# Editing a minibinder against maltose O-acetyltransferase

Our target is maltose O-acetyltransferase from Gammaproteobacteria.

Target sequence: MMKKIKDFIQIQLRQRLLSFNVWYLNRFFGTHIDSTARISLKAKIDKRNGDGIYIGEGTYVAFGVAILAHDMCRHLKADVRIGKNCHIGCNSLILPGVTIGDSCIVAAGAVVTKDVPPNTLVAGNPAVVKKEGIQLNRLGIFPKDSLQ

Starting minibinder: QNPSFAEIAMMAFVLAAEIYKKDPSEKELKLIYNYLKKYNEESLKKMIEAAAEDPPEEFKEDKDFIRKMLEIANQ

Here is the predicted structure of the unmutated complex.
Amino acid sequence: MMKKIKDFIQIQLRQRLLSFNVWYLNRFFGTHIDSTARISLKAKIDKRNGDGIYIGEGTYVAFGVAILAHDMCRHLKADVRIGKNCHIGCNSLILPGVTIGDSCIVAAGAVVTKDVPPNTLVAGNPAVVKKEGIQLNRLGIFPKDSLQ
Amino acid sequence: QNPSFAEIAMMAFVLAAEIYKKDPSEKELKLIYNYLKKYNEESLKKMIEAAAEDPPEEFKEDKDFIRKMLEIANQ
Repeated sequence: MMKKIKDFIQIQLRQRLLSFNVWYLNRFFGTHIDSTARISLKAKIDKRNGDGIYIGEGTYVAFGVAILAHDMCRHLKADVRIGKNCHIGCNSLILPGVTIGDSCIVAAGAVVTKDVPPNTLVAGNPAVVKKEGIQLNRLGIFPKDSLQ
Repeated sequence: QNPSFAEIAMMAFVLAAEIYKKDPSEKELKLIYNYLKKYNEESLKKMIEAAAEDPPEEFKEDKDFIRKMLEIANQ
């Protein structure tokens, strides 16, 4: 009984924290993150071009992800666009100017140097296509039936 | 790696909102505010002012809490 109440409270606080983080990023860094996206508090969002960061509905960005939207070597801004219902795996790196389509998985630790077509799983450094034709629900979760 | 001010402030703000709902007094809110201001009072005030002007979606039913935090910030 007490453990189930504790777990419920932790889940509710986490939901409020993640919702607050999206509001905070949009309000203070000018990002264009859909209110239903969830961004880990431990993710690193490029402050120098927050206005160039677009994240679609239902996308999840895990801890340790770095989204870079400027090229320091050339002093250029290069927008990053991530589609709907993606899962951006922990500790991955999204380079400036990358567009990631809808329903994509970026595997943990991947370094995304080029655009990712929709419905695609990429992995590695540099990231390469490992699987195509994937279908994802909100927060980048496989539909129950697709696990068969 | 140490948590950022934003991370600490967000966690404290959500916790304070839950505490305020259970015991609507400003005693604990002042303690939380004073702890956070040691990190970066300017950023803390801006966050509270922004929340009062245009609250986060998950805080739209916490207007009394936000108003109280703003009062504390203006003391």

Every structure we discuss, and every gain, loss or draw, is a computational estimate and has not been measured.

## Trial 1: M47F + A73E

We begin with two edits to the starting design, our first template. Binder M47, in helix 3, rests against target F20 and Y24, while A73, in helix 4, has no regular partner on the target.

The variant ranks far lower, and the model cannot place it reliably. A rigid ring may fit poorly where flexible methionine sat, but the new charge at 73 could also be responsible.

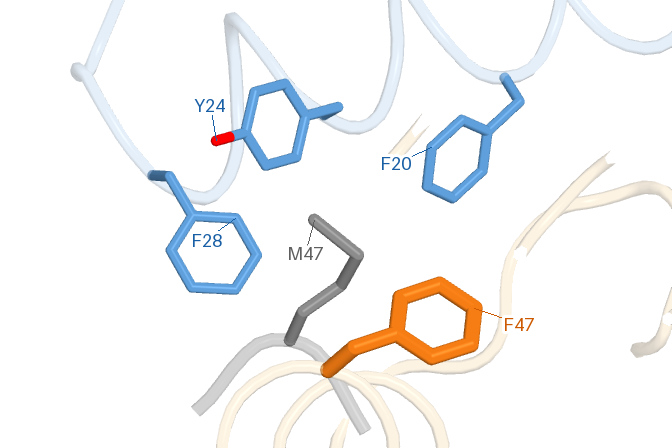
M47F beside target F20, Y24 and F28, with the old side chain gray, the new one orange and target residues blue. The close-ups each come from a single predicted structure, whose polar contacts are dashed; only those that persist from model to model count as bonds in the text.

## Trial 2: M10S

Now we go to helix 1, where binder M10 reaches among target F20, N21, Y24 and L41.

With serine here, predicted binding is much worse and no dependable arrangement emerges. A short, polar side chain probably leaves this largely hydrophobic hollow unfilled. We keep methionine.

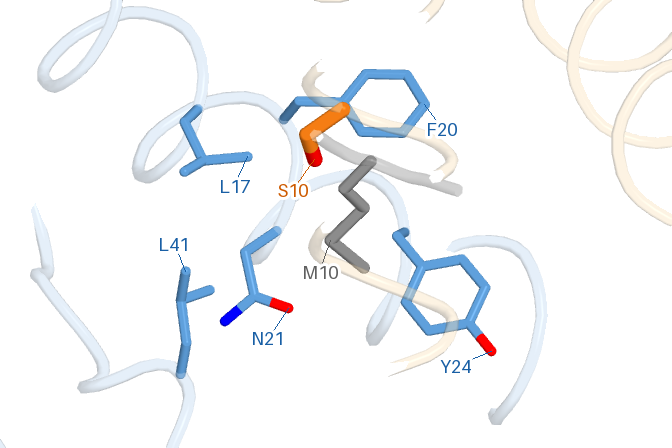
M10S with target L17, F20, N21, Y24 and L41.

## Trial 3: A17G

Binder A17, also in helix 1, only grazes target R16. This edit removes its methyl group.

The design ranks far lower, and its position on the target becomes uncertain. So faint a contact hardly explains that. Glycine makes a backbone more flexible, so the cost may lie in a less stable helix.

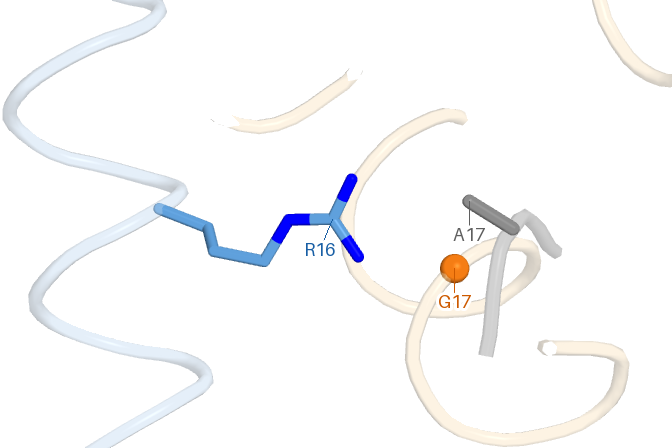
A17G near target R16, with the variant overlaid on the template's pose.

## Trial 4: F13M + V14D

These are neighbors in helix 1. Binder F13 lies against target F20, and V14 against target R16 and L17.

Together, the edits are predicted to destabilize the complex severely, leaving no trustworthy pose. You might expect aspartate to welcome a nearby arginine, but it would also press a charge against leucine. Losing the ring at 13 may hurt too, and we cannot separate the effects.

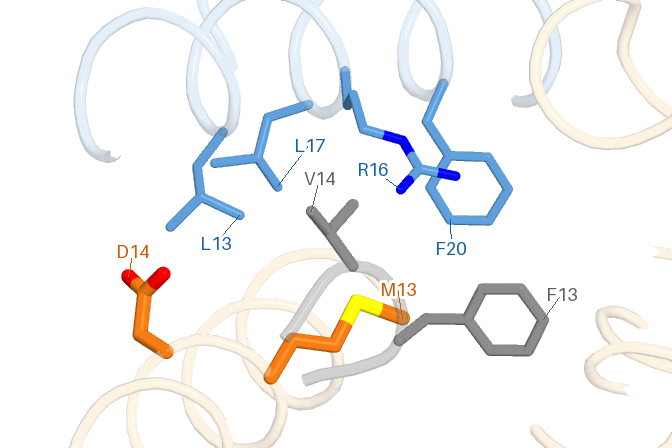
F13M + V14D overlaid on the template's pose, with target L13, R16, L17 and F20.

## Trial 5: M47R + E58M

Binder M47, you will recall, meets target F20 and Y24. E58, in the loop after helix 3, touches target S19 and makes a backbone hydrogen bond with target R16.

This pair falls far below the template in rank, with no convincing docked structure. Placing a charge in the hydrophobic contact at 47 is a plausible cause, although the loop edit may contribute.

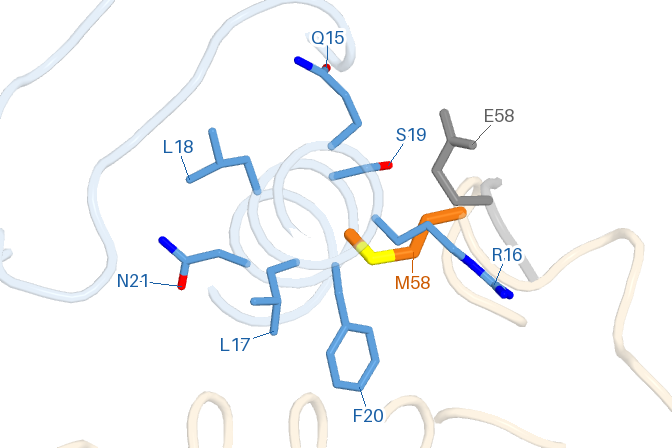
E58M overlaid on the template's pose, beside the target stretch from Q15 to N21.

## Trial 6: M11F + F59L

Here one position gains a ring and another loses one. Binder M11, in helix 1, contacts target L17, and the loop residue F59 leans on target R16 and F20.

The variant is predicted to bind much worse, and the model settles on no clear placement. Leucine may cover less of the target than the flat ring did, or phenylalanine may be awkward at 11.

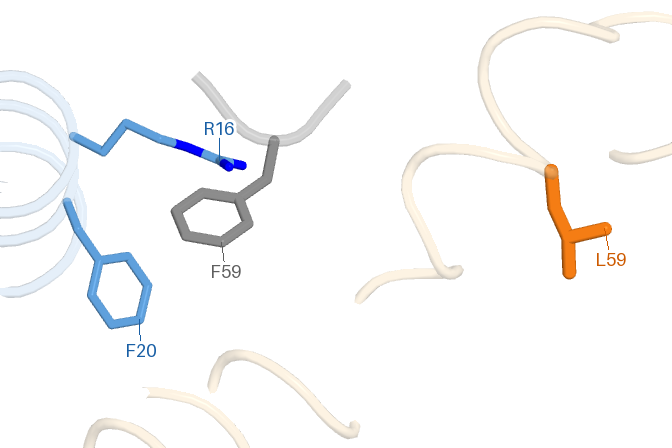
F59L near target R16 and F20, superimposed on the template's pose.

## Trial 7: Y20F + D54E

Both edits are conservative. The binder's Y20, in helix 1, has no lasting contact with the target, while its loop residue D54 makes a backbone hydrogen bond with target W23.

The ranking drops sharply, and the modelled pose is unreliable. The contacts offer no clear explanation. Aspartate often helps shape the turn at a helix end, and tyrosine's hydroxyl could support the binder's fold, so either edit might act indirectly.

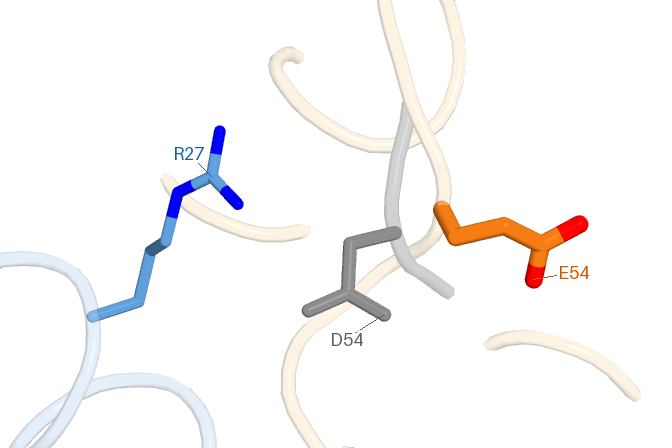
D54E near target R27, superimposed on the template's pose.

## Trial 8: M11Y + M47L

Next we replace two binder methionines: M11, which touches target L17, and M47, which touches target F20 and Y24.

This design ranks higher and becomes the template, carrying both edits forward. Y11 keeps L17 and, in this model, reaches target L41. L47 gives up F20 but meets target W23, Y24 and F28, while binder F59 loses contact with target R16. Leucine may nest better among the aromatic rings, and tyrosine may cover more surface, but neither edit earns the credit alone.

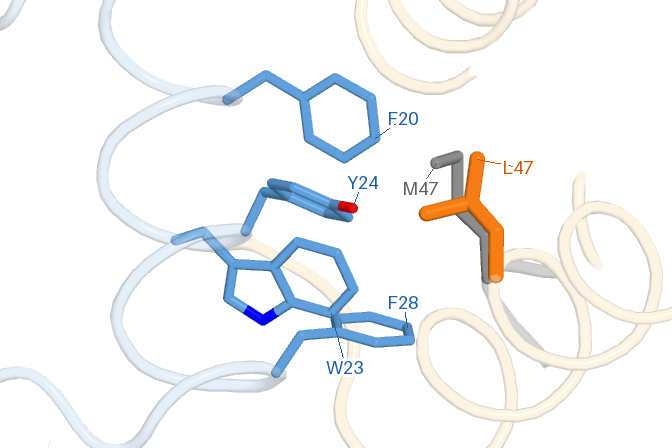
M47L among target F20, W23, Y24 and F28.

## Trial 9: L47F

Binder L47 now sits against target W23, Y24 and F28, and we try phenylalanine here on its own.

The edit is predicted to destabilize the complex. Notice that F47 keeps those partners and even adds target F20, so touching more residues does not guarantee a better fit. The ring is probably too bulky or rigid for this space, which is also consistent with trial 1. Leucine stays.

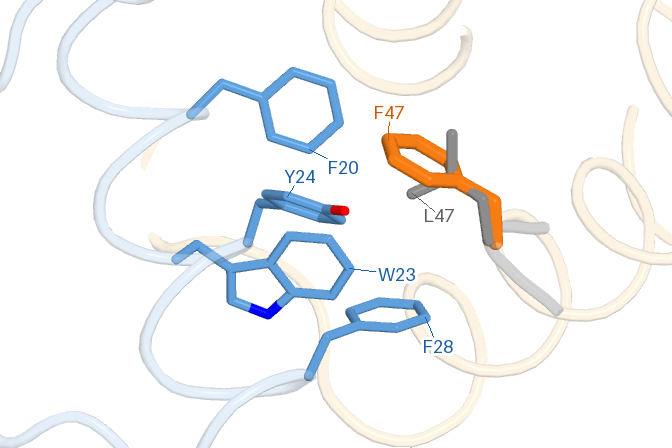
L47F among target F20, W23, Y24 and F28.

## Trial 10: P56K

Binder P56 lies in the loop after helix 3, its ring nestled against target F20 and W23.

Lysine ranks far lower, and we get no credible pose. Proline offers a compact nonpolar surface to aromatic rings and also restrains the backbone. A flexible, charged residue probably sacrifices both benefits.

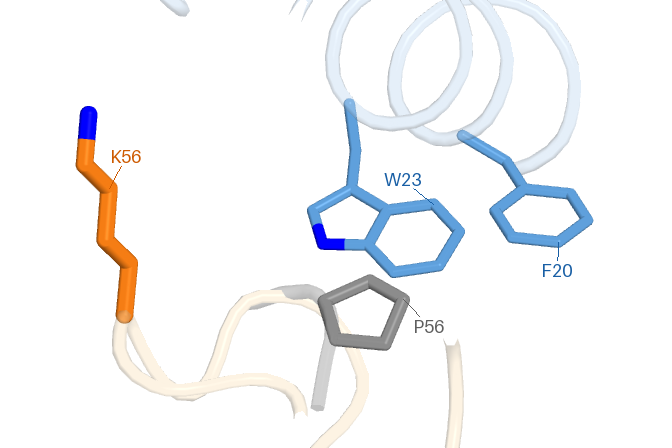
P56K overlaid on the template's pose, with target F20 and W23.

## Trial 11: K21R

Binder K21, in helix 1, holds its positive charge close to target R16. The edit exchanges it for another positive residue.

The variant is predicted to bind better, so R21 joins the template. The like charges remain close, and the contacts do not explain the gain. Arginine spreads its charge more widely and favors helices somewhat more than lysine, but those are only possible reasons.

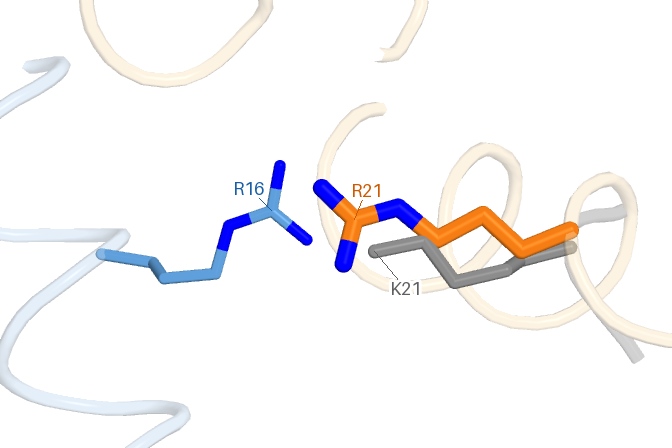
K21R beside target R16.

## Trial 12: L15F

Binder L15, in helix 1, makes only glancing contact with target L13. Here it becomes a larger, aromatic residue.

Down goes the ranking, by a large margin, and the binder's placement is left in doubt. That marginal contact tells us little about why. Perhaps the ring disturbs the way the binder's own helices fit together.

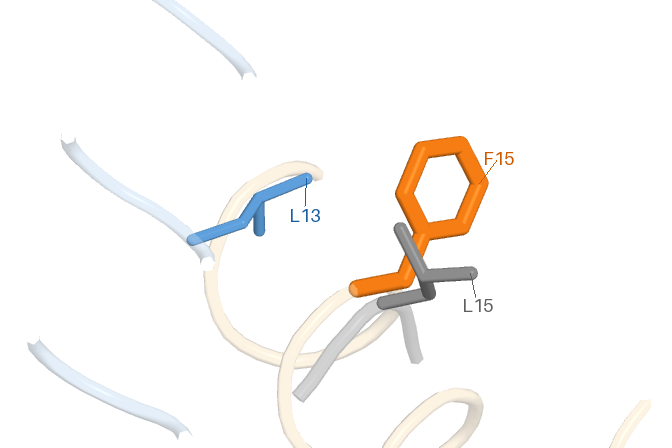
L15F near target L13.

## Trial 13: A17I

We return to binder A17, which just brushes target R16, and this time enlarge it.

Isoleucine is predicted to bind worse. It finds no steady target partner, and R16 loses both its backbone hydrogen bond with binder E58 and its salt bridge with binder D62. The added bulk may disturb the arrangement around that arginine. Glycine and isoleucine are also both poorer helix formers than alanine, which we retain.

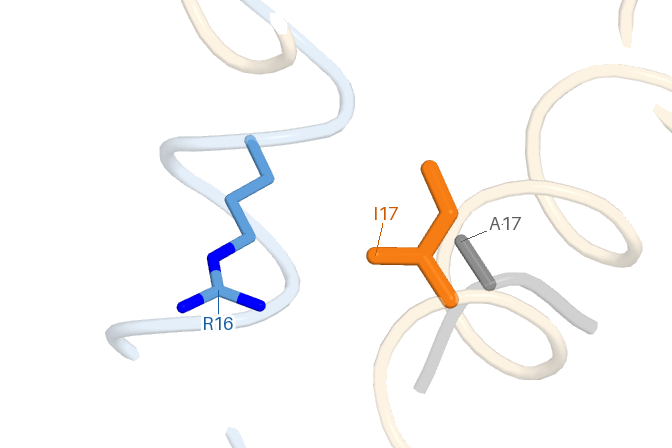
A17I near target R16.

## Trial 14: F13I + E58R

Binder F13 rests on target F20. In the current template, binder E58 lies against target S19 and hydrogen-bonds to it, besides making its backbone hydrogen bond with target R16.

The pair ranks far lower and yields no dependable complex. Isoleucine removes an aromatic contact, while arginine brings positive charge near R16. Either could be costly, and this trial cannot tell us which.

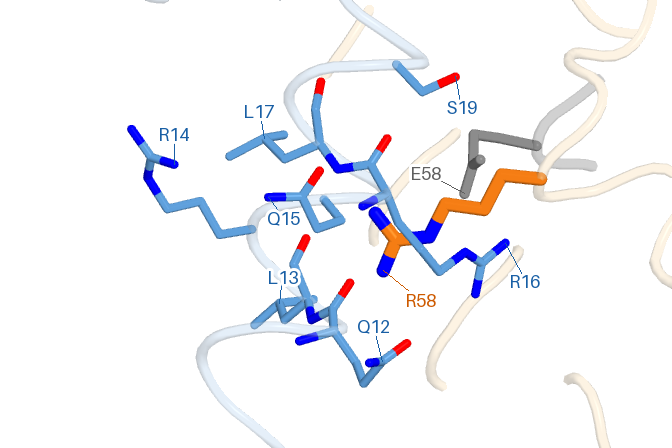
E58R overlaid on the template's pose, with target Q12 through L17 and S19.

## Trial 15: A51V

Binder A51, in helix 3, is in light contact with target W23. Valine adds two methyl groups.

The predicted destabilization is large. V51 reaches target F20 and W23, but binder L47 loses its own contact with W23. Valine branches right beside the backbone, so it may strain the helix or nudge it out of position. We stay with alanine.

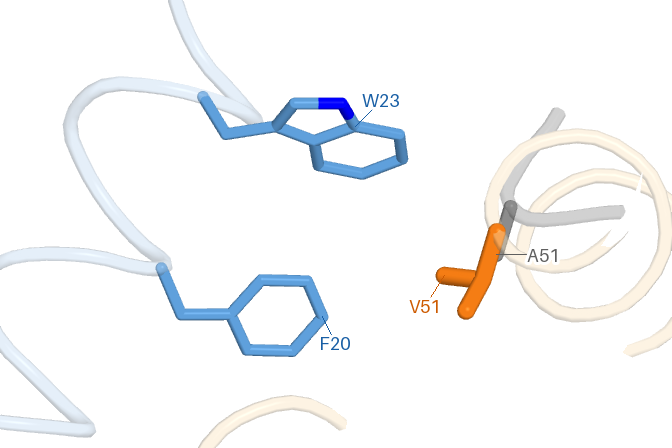
A51V with target F20 and W23.

## Trial 16: E18D

Binder E18, in helix 1, forms a salt bridge with target R16. Aspartate keeps the charge on a side chain one carbon shorter.

This variant ranks lower. D18 scarcely reaches R16, and farther along the helix, binder E7 loses contact with target L41. The salt bridge seems to need glutamate's length as well as its charge.

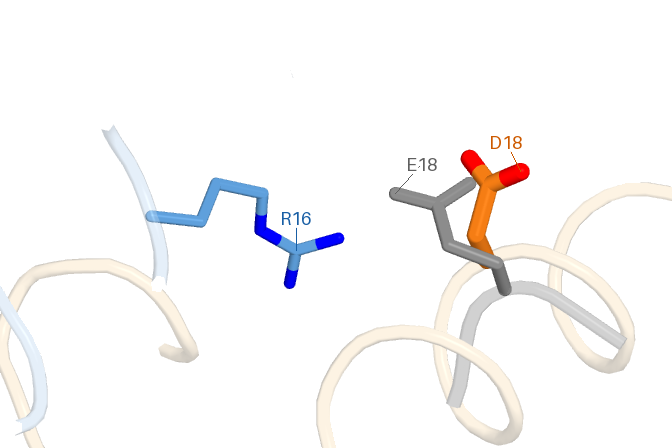
E18D beside target R16.

## Trial 17: Y11F + E18Q

Now we remove the hydroxyl from binder Y11, which contacts target L17, and the charge from binder E18, which pairs with target R16.

Predicted binding becomes much worse. F11 touches target L13 and L17, and Q18 offers R16 a hydrogen bond in place of the salt bridge. Binder E7 loses its contact with target L41 and its salt bridge with target K42, and the backbone hydrogen bond between binder E58 and R16 disappears. Weakening the charge pair would fit trial 16, but the missing hydroxyl may matter too.

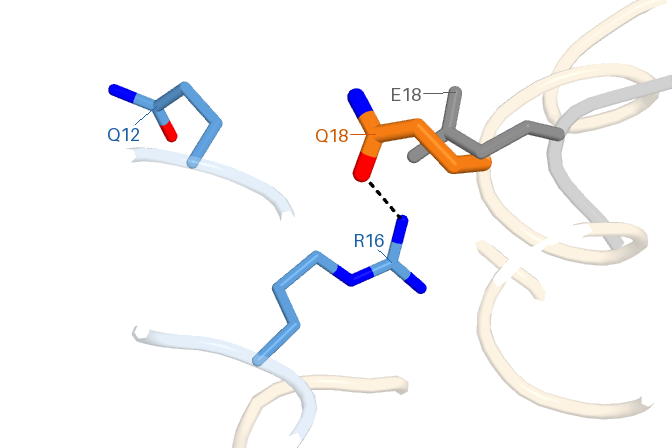
E18Q with target Q12 and R16.

## Trial 18: E58A

Binder E58 touches and hydrogen-bonds to target S19, and has a backbone hydrogen bond with target R16. We trim its side chain to a methyl group.

Alanine is predicted to stabilize the complex, and we carry it into the template. The S19 contacts go, but the backbone bond survives, and A58 now meets target F20. A small residue may let the loop settle against that ring without the cost of partly burying a charge. The longer methionine and arginine appeared here only alongside other edits, so their individual effects remain unknown.

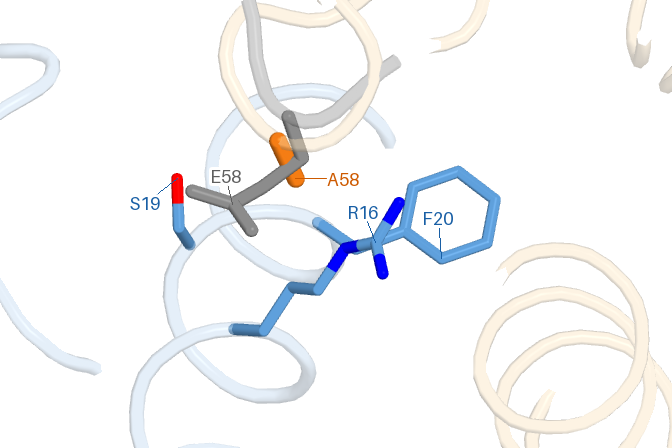
E58A with target R16, S19 and F20.

## Trial 19: A51M

Binder A51 sits against target W23, and this time we substitute a long, unbranched side chain.

The design ranks about the same, so the template keeps alanine. M51 contacts target F20 and W23, and binder V14 also picks up F20, without any net predicted benefit. Valine reached the same residues and fared far worse, which suggests that branching near the backbone is more troublesome here than size.

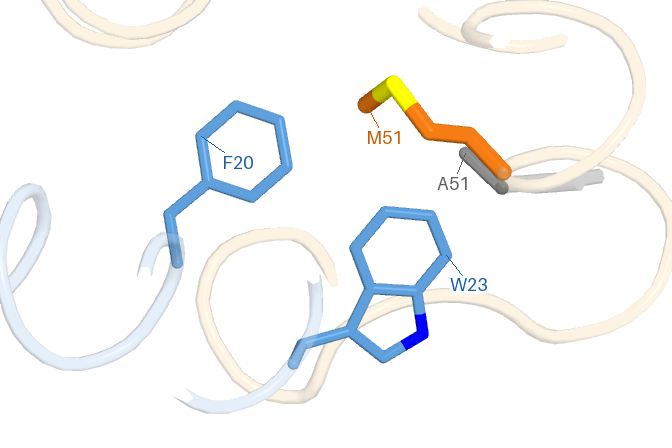
A51M with target F20 and W23.

## The final design and what the predictions favor

The best design comes from trial 18 and carries M11Y + K21R + M47L + E58A. It ranks far higher than the starting design, and its interface is predicted with confidence.

Final sequence: QNPSFAEIAMYAFVLAAEIYRKDPSEKELKLIYNYLKKYNEESLKKLIEAAAEDPPEAFKEDKDFIRKMLEIANQ

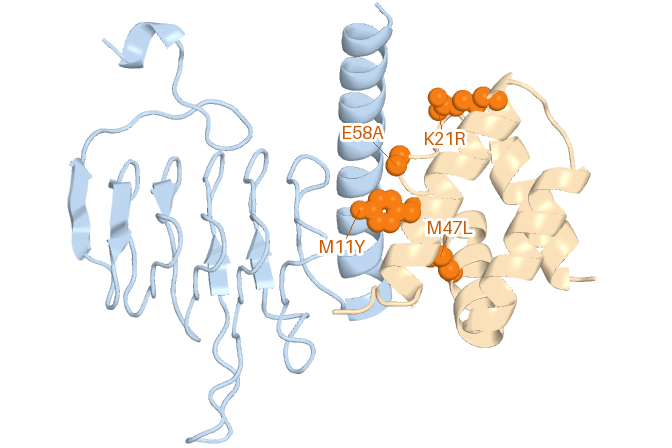
The whole final complex, with the target pale blue, the binder pale orange and side chains that differ from the start shown as orange spheres.

So what does this target want? The predictions favor well-fitted nonpolar side chains over its helical patch of L17, F20, W23, Y24 and F28. On the binder, that means a long hydrophobic methionine at 10, proline at 56, and leucine in preference to phenylalanine at 47. Y11, F13, V14 and F59 complete this surface, although we saw those positions change only in paired edits. Alanine suits 17 and 58, and at 51 it does as well as methionine.

Around that patch, the models favor acidic partners for the target's positive residues: binder E18 and D62 for R16, E53 for R27, and E7 for K42. Of these, only E18 was edited, and it appears to need its full reach. Binder D54 and A58 add backbone hydrogen bonds to target W23 and R16, and arginine is preferred to lysine at 21 for reasons the contacts leave open.

The predictions argue against small polar or charged replacements in the hydrophobic center, glycine or isoleucine at 17, valine at 51, and an aromatic ring at 15. Above all, they favor side chains that fit their space while preserving the contacts around them.